Designing a minibinder for a Lactobacillus SprT family protein

How do you grip a surface crowded with positive charge? This site, on a SprT family protein from Lactobacillus, posed that problem. It was largely made of loops, with lysines and arginines scattered among aromatic rings, so a binder had to reconcile long, flexible, charged side chains with the need for close packing.

Target sequence: MNEIELLNLIQKISLESFDYPFIGQVKINYRFKTTGGRYHLRDHHIEINAHFLKKEYRQDLVGIIKHELCHYYLHVHHMGYKHQNRDFKILLRNVGGSRYTPDIGLTRKKKYTYQCTNCQKLYYRVKRINLKKYVCGKCRHKLVLLK

Starting 94-residue binder: QMTPEDVFDLIDYIKDEELVKALDAVIIAYEDYEDKEVLQKALKRFKKVLKKQDDGDPVVKALKKAMKNEKEFIDAHEDRLEEKENEDLYPKNN

Computed backbone of the complex, before any changes:
């Protein structure tokens, strides 16, 4: 996928998911590792990590594009466009964008297994979960460590 | 009282190319690496380049002020890593 095709995809997603035209330039970034993209405030251009332009990562790419378009849309409408802002969190969820770039190259040994006490969903972790802070993402019930 | 994200947004307004490159390295270290030593090294290098810059530039002045609270970058990085790892969980707020 070249920059012209990428711009066309971003413009298509902007109209379909945000009902608003993307007016700006796009750039393919070959230096990013795990960073999926970056939105630039001054001129509204969007950079996309070249790794995610491969066909096998197309769904990941769409999530990244939606994330950057949330910044753009909120920024040009003078709303809360930063990650901690409620406006951003709500819009990102509504359009189905990704908060964090998917991990497509990291393999670490997961030492801990947690299970939801209600729906039995399993969660694998390298580090212990702070159970005072977090509950099951599916059903919001308590997790227990199985090890 | 600028957050790391506020600081990173200033990259578009920096005129000096060496300073742009140094801040970009901080952003990459913050976003792409789990090891806080990578971020600490990038911040050290960024502060060294920043020290050479003219305080007359409001962007440079703001960046110098933000670097007085380097610990905030380290703390935010740790919080970001925790939030990213636990993205599939539901946070208890009450």
């Amino acid at each position: 996928m070249n920059e012209i095709e990428l711009l066309n995809l971003i413009q298509k997603i902007s109209l379909e998911s945000f009902d608003y035209p993307f007016i700006g330039q796009v750039k393919i970034n070959y230096r990013f590792k795990t960073t999926g993209g970056r939105y630039h405030l001054r001129d509204h251009h969007i950079e996309i990590n070249a790794h995610f332009l491969k066909k096998e990562y197309r769904q990941d790419l769409v999530g990244i594009i939606k994330h950057e378009l949330c910044h753009y849309y909120l920024h040009v409408h003078h709303m809360g466009y930063k990650h901690q802002n409620r406006d951003f969190k709500i819009l990102l969820r509504n359009v189905g964008g990704s908060r964090y770039t998917p991990d497509i190259g990291l393999t670490r040994k997961k030492k801990y297994t947690y299970q939801c006490t209600n729906c039995q969903k399993l969660y694998y972790r390298v580090k212990r979960i702070n159970l005072k802070k977090y509950v099951c993402g599916k059903c919001r019930h308590k997790l227990v460590l199985l090890k | 009282q600028m957050t790391p994200e506020d600081v990173f947004d200033l990259i578009d307004y920096i005129k000096d190319e060496e300073l742009v490159k140094a801040l970009d390295a901080v952003i990459i270290a913050y976003e792409d690496y789990e090891d806080k030593e990578v971020l600490q090294k990038a911040l050290k290098r960024f502060k060294k380049v920043l020290k050479k810059q003219d305080d007359g530039d409001p962007v440079v002045k703001a960046l110098k002020k933000a670097m007085k609270n380097e610990k905030e970058f380290i703390d935010a990085h740790e919080d970001r890593l925790e939030e990213k790892e636990n993205e599939d969980l539901y946070p208890k707020n009450n």

Every structure and outcome here was a model's prediction, and nothing was measured in a laboratory. Each step mutated the incumbent, the best design up to that point, and was compared with it.

The first step changed the binder's Asp32 to Gln and Lys92 to Ile, and it ranked worse. Asp32, in helix 2, had hydrogen bonded to the target's Lys33, Thr34 and Thr35, while Lys92, in the C-terminal tail, had paired backbones with the target's Lys133. The variant had no reliable pose, so its contacts could not explain the result.

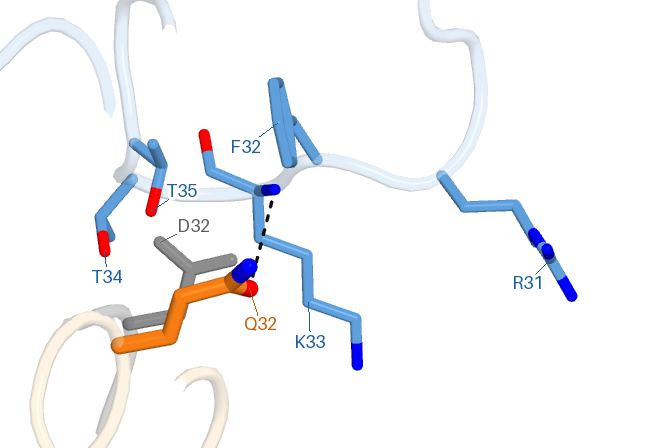
Asp32 to Gln beside target residues Arg31 to Thr35, with the old side chain gray, the new one orange and the target blue. Each close-up shows one of several predicted models, with close polar atoms joined by dashes; the text follows the consensus of the predictions, so the two can differ.

Next came Tyr13 to Phe, Val20 to Arg and Glu87 to Tyr, which together were predicted to stabilize the complex. Phe13, in helix 1, still rested against the target's Arg42, and position 20, in helix 2, made no lasting contact either way. In the tail, Tyr87 replaced an acid against the target's Tyr100, plausibly a better match of ring with ring, though no mutation was tested alone. This design became the incumbent.

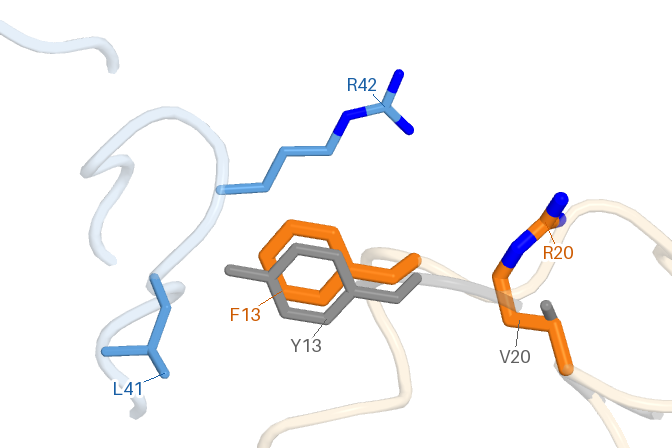
Tyr13 to Phe and Val20 to Arg, with the target's Leu41 and Arg42.

Asp24 to Trp with Leu89 to Glu gave a far poorer predicted binder. Asp24, in helix 2, had formed salt bridges with the target's Arg31 and Arg38, and Leu89, in the tail, had nestled among its Tyr123, Ile129 and Tyr134. No trustworthy pose emerged, but removing an ion pair and putting charge into a greasy patch could both have been costly.

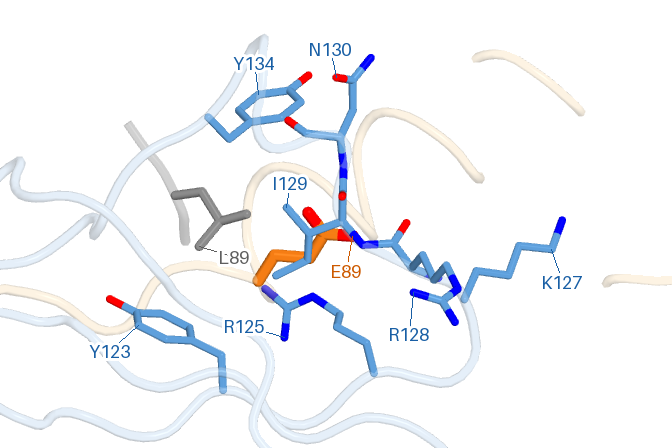
Leu89 to Glu, laid onto the earlier design's pose, near the target's Tyr123, Ile129 and Tyr134.

Glu5 to Lys, Asp12 to Thr and Leu89 to Met also ranked far worse, with the placement left uncertain. In helix 1, Glu5 had hydrogen bonded to the target's His83, and Asp12 to its His40, Leu41 and Arg42. Losing acids beside basic residues may have sufficed, so methionine's fit in the hydrophobic patch remained an open question.

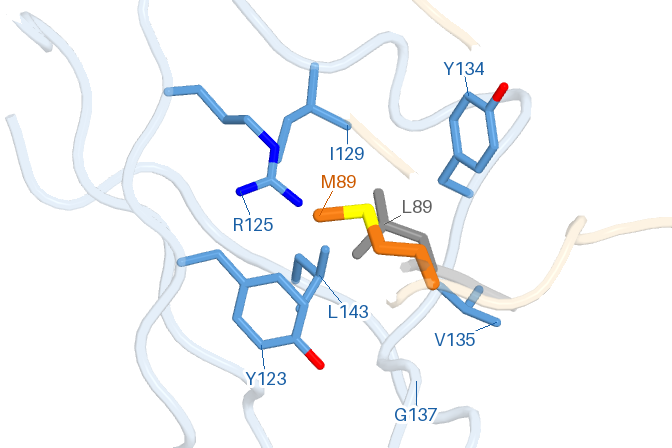
Leu89 to Met, with the target's Tyr123, Ile129 and Tyr134.

Asp32 to Gln returned with Tyr90 to Glu, and the pair made a better predicted binder. Gln32 kept the hydrogen bonds to the target's backbone from Lys33 to Thr35 and added packing on Thr35. In the tail, Glu90 preserved the backbone pairing with the target's Val135 and gained a salt bridge to Arg140. Both mutations were carried forward, which cast suspicion on Ile92 in the first step.

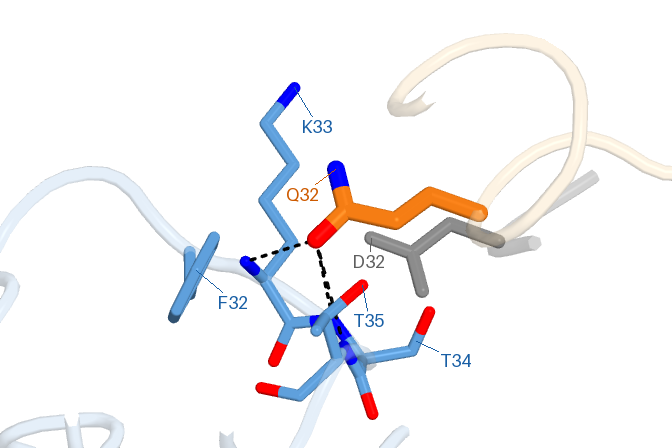
Asp32 to Gln, with the target's Phe32, Lys33, Thr34 and Thr35.

Glu34 to Val with Lys92 to Ile was predicted to destabilize the complex severely. Neither residue at position 34, in the loop after helix 2, held the target steadily. Ile92 kept the backbone pairing and touched the target from Lys132 to Val135, but lost lysine's hydrogen bond to the Leu131 backbone. Broader packing did not bring a better prediction.

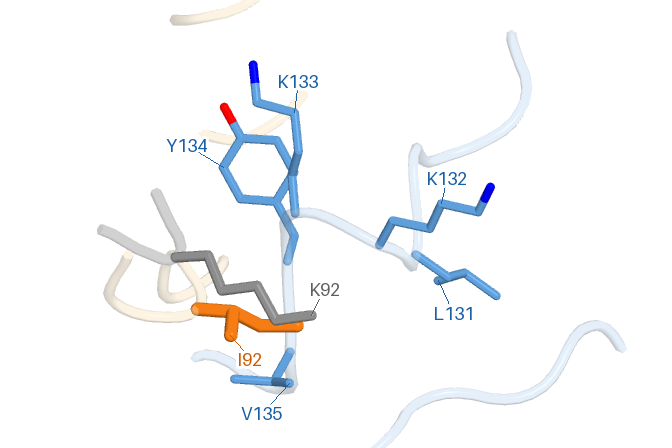
Lys92 to Ile, with target residues Leu131 to Val135.

The combination of Ile28 to Leu, Tyr87 to Ala and Lys92 to Ile ranked worse. Leu28, in helix 2, met the target's Phe32 just as isoleucine had. Ala87 no longer reached the target's Tyr100, and Ile92 again gave up the bond to its Leu131. Either tail mutation could have been responsible.

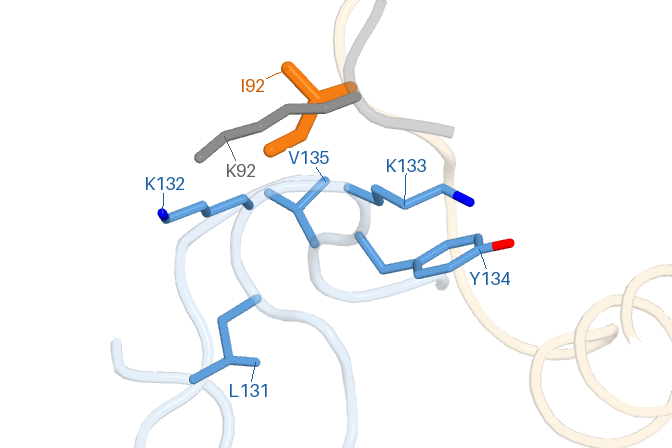
Lys92 to Ile, with the target's Leu131, Lys133 and Val135.

Asp35 to Pro, Glu72 to Asp and Lys92 to Ile produced a much poorer predicted binder, with no dependable pose. Neither Asp35, in the loop after helix 2, nor Glu72, in helix 5, had steadily touched the target. Ile92 was again a suspect, although proline could also have distorted the binder's loop.

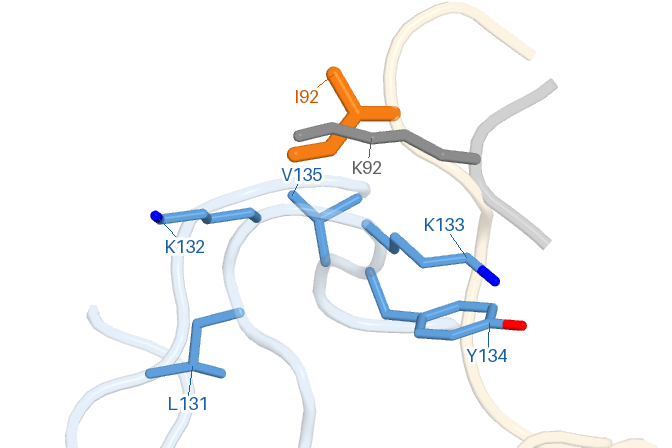
Lys92 to Ile beside the target's Lys132, Lys133 and Tyr134.

The following step made Ile28 to Leu, Leu81 to Ile and Glu85 to Asn, and it ranked better. Leu28 stayed on the target's Phe32. In helix 5, Ile81 reached the target's Lys127, where leucine had made no stable contact. Glu85 had only grazed the target's Arg125, whereas Asn85 bonded to it through its own backbone, lay against Lys127 and hydrogen bonded to the Arg128 backbone. These additions may have outweighed a lost salt bridge between the binder's Glu82 and the target's Lys133. The incumbent took all three mutations.

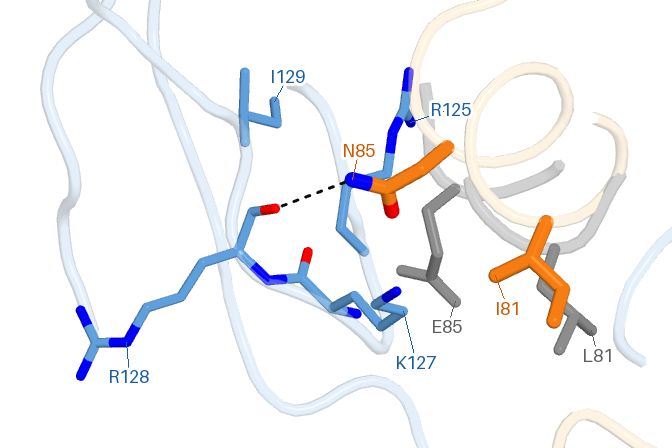
Glu85 to Asn and Leu81 to Ile, with the target's Arg125, Lys127 and Arg128.

Arg80 to Lys with Glu90 to Tyr was predicted to destabilize the complex greatly. Arg80, in helix 5, had lain against the target's Tyr100, as a flat guanidinium group readily does, and lysine lost that contact. The binder's Glu83 also let go of the target's Arg99 and Tyr100. Tyr90 kept its backbone pairing but gave up the salt bridge to the target's Arg140.

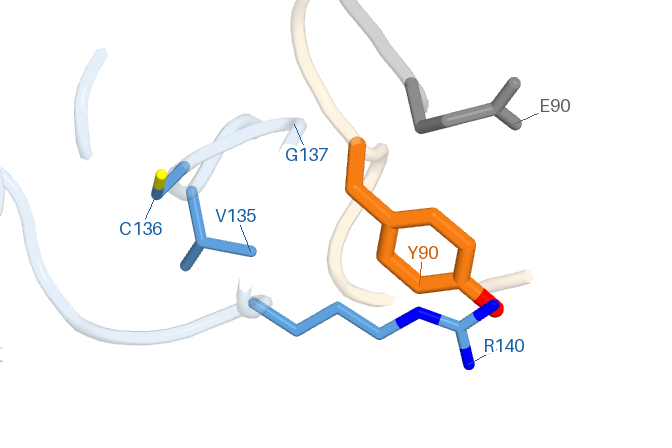
Glu90 to Tyr, with the target's Val135, Gly137 and Arg140.

With Glu31 to Thr and Lys92 to Gln, the design ranked far worse. Thr31, in helix 2, retained a hydrogen bond to the target's Thr35 but lost glutamate's salt bridge to Arg38. Gln92 made the same contacts as lysine, so the missing ion pair was the visible explanation, though an effect of the lost positive charge could not be excluded.

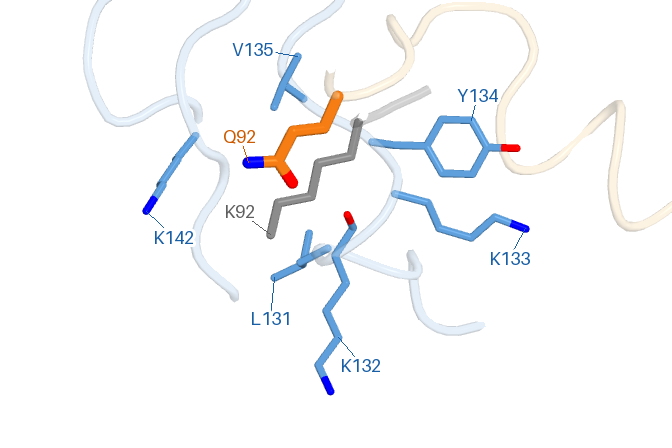
Lys92 to Gln, with the target's Lys133 and Val135.

Gln32 to Asp, Lys84 to Tyr and Glu90 to Tyr yielded a far poorer predicted binder. Asp32 still bonded to the target's loop but no longer packed on Thr35, and Tyr90 again lacked the salt bridge. Tyr84, in helix 5, took over lysine's contact with the target's Tyr100, while the binder's Arg80 lost its own, perhaps crowded out by the new ring.

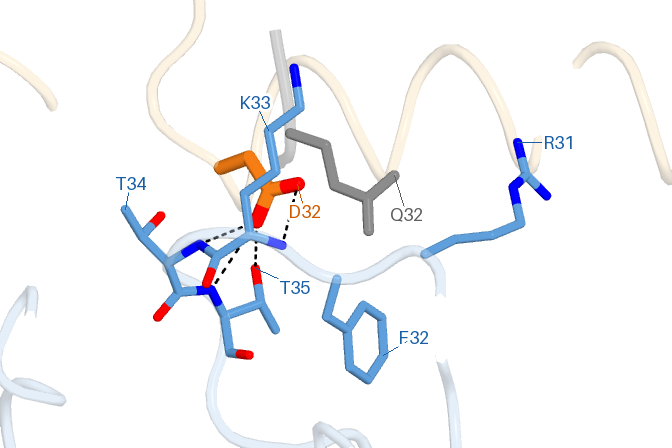
Gln32 to Asp, with target residues Arg31 to Thr35.

Ile14 to Val with Glu90 to Tyr ranked about the same, and the incumbent stayed. Position 14, just after helix 1, had no steady target contact. Tyr90 packed on the target's Val135 and Arg140 with its backbone pairing intact. The salt bridge therefore looked dispensable, which pointed to Lys80, and to Asp32 or Tyr84, in the earlier setbacks involving Tyr90.

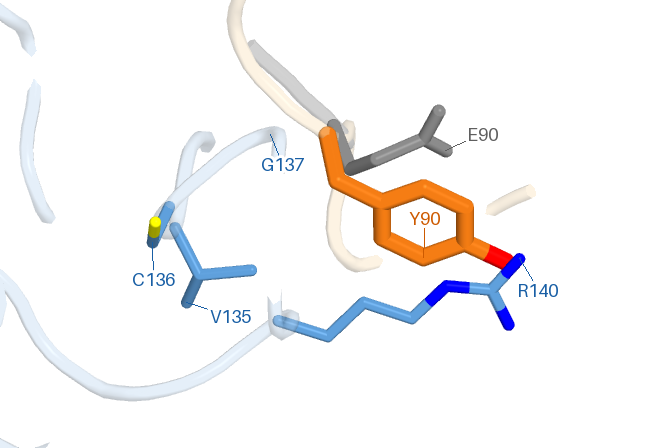
Glu90 to Tyr beside the target's Val135 and Arg140.

Gln32 to Tyr, Glu82 to Ile and Asp88 to Tyr were together predicted to destabilize the complex sharply. Tyr32 traded the hydrogen bonds along the target's Lys33 to Thr35 for a bond to the Arg31 backbone. Ile82, in helix 5, lost only a glancing touch on the target's Tyr134. In the tail, Tyr88 merely brushed the surface where aspartate had formed a salt bridge with the target's Arg125. Bulky rings seemed poor substitutes for these polar contacts.

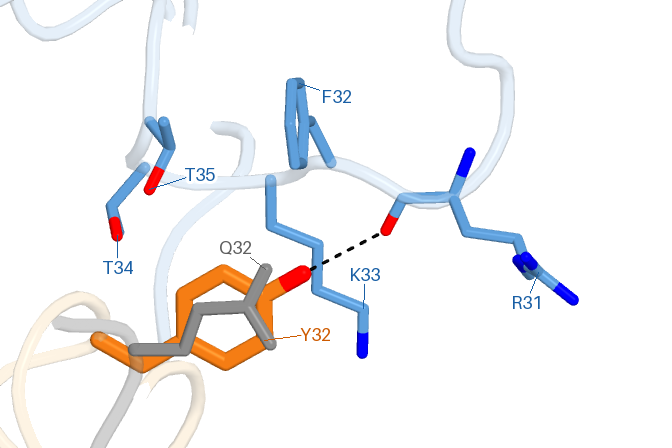
Gln32 to Tyr, with the target's Arg31, Lys33 and Thr35.

Ile27 to Asp, Glu83 to Phe and Lys84 to Val ranked far worse. Ile27, in helix 2, had only skimmed the target's Arg38, and aspartate found no partner. In helix 5, Phe83 still touched the target's Tyr100 but lost the hydrogen bond to it and the salt bridge to Arg99, while Val84 left that ring. The whole binder shifted, and its Glu5 came away from the target's Lys82 and His83.

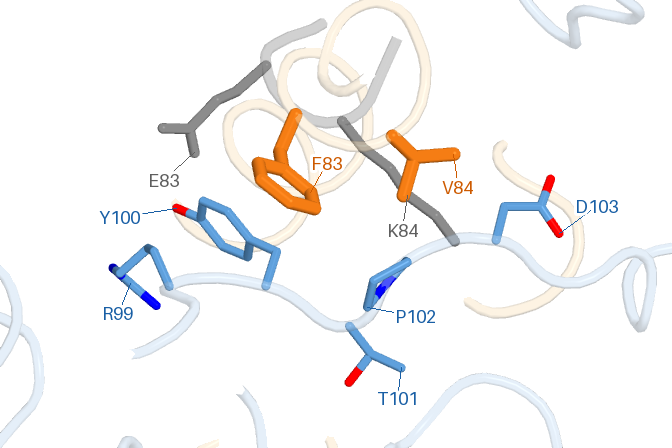
Glu83 to Phe and Lys84 to Val, with the target's Arg99 and Tyr100.

The best design overall was thus the incumbent formed when Leu28, Ile81 and Asn85 joined Phe13, Arg20, Gln32, Tyr87 and Glu90. It ranked far better than the start and had a confidently predicted interface.

Final sequence: QMTPEDVFDLIDFIKDEELRKALDAVILAYEQYEDKEVLQKALKRFKKVLKKQDDGDPVVKALKKAMKNEKEFIDAHEDRIEEKNNYDLEPKNN

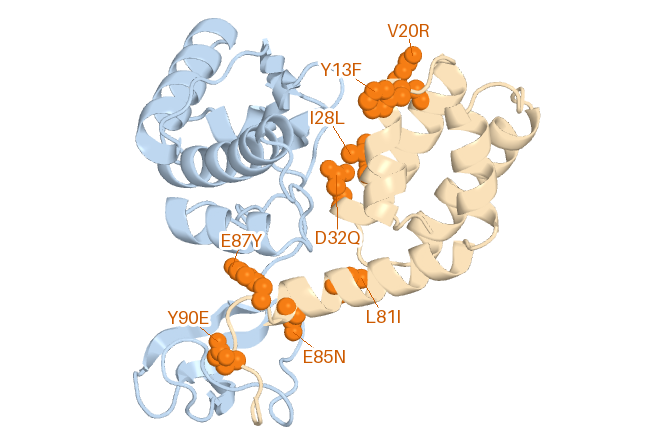
The final complex, with the target pale blue, the binder pale orange and side chains that differ from the start as orange spheres.

So what did this target want? Mutations always came in groups, so these preferences were inferences. The predictions favored acids facing its basic and histidine-bearing patches: the binder's Glu5 and Asp12 at the target's His83 and His40, Asp24 and Glu31 at Arg38, Glu83 at Arg99, and Asp88 at Arg125. They favored binder amides, Gln32 and Asn85, where the target's loops offered backbone hydrogen bonds.

For packing, they favored the binder's Arg80, Lys84 and Tyr87 around the target's Tyr100, Ile81 against its Lys127, and Leu89 among its Tyr123, Ile129 and Tyr134. In the tail, they favored backbone pairing with the target's Lys133 and Val135, with lysine at binder position 92 and either glutamate or tyrosine at 90. The changes to avoid, by these predictions, were stripping the well-paired acids, putting charge at binder position 89, placing isoleucine at 92, and exchanging hydrogen bonds for mere bulk.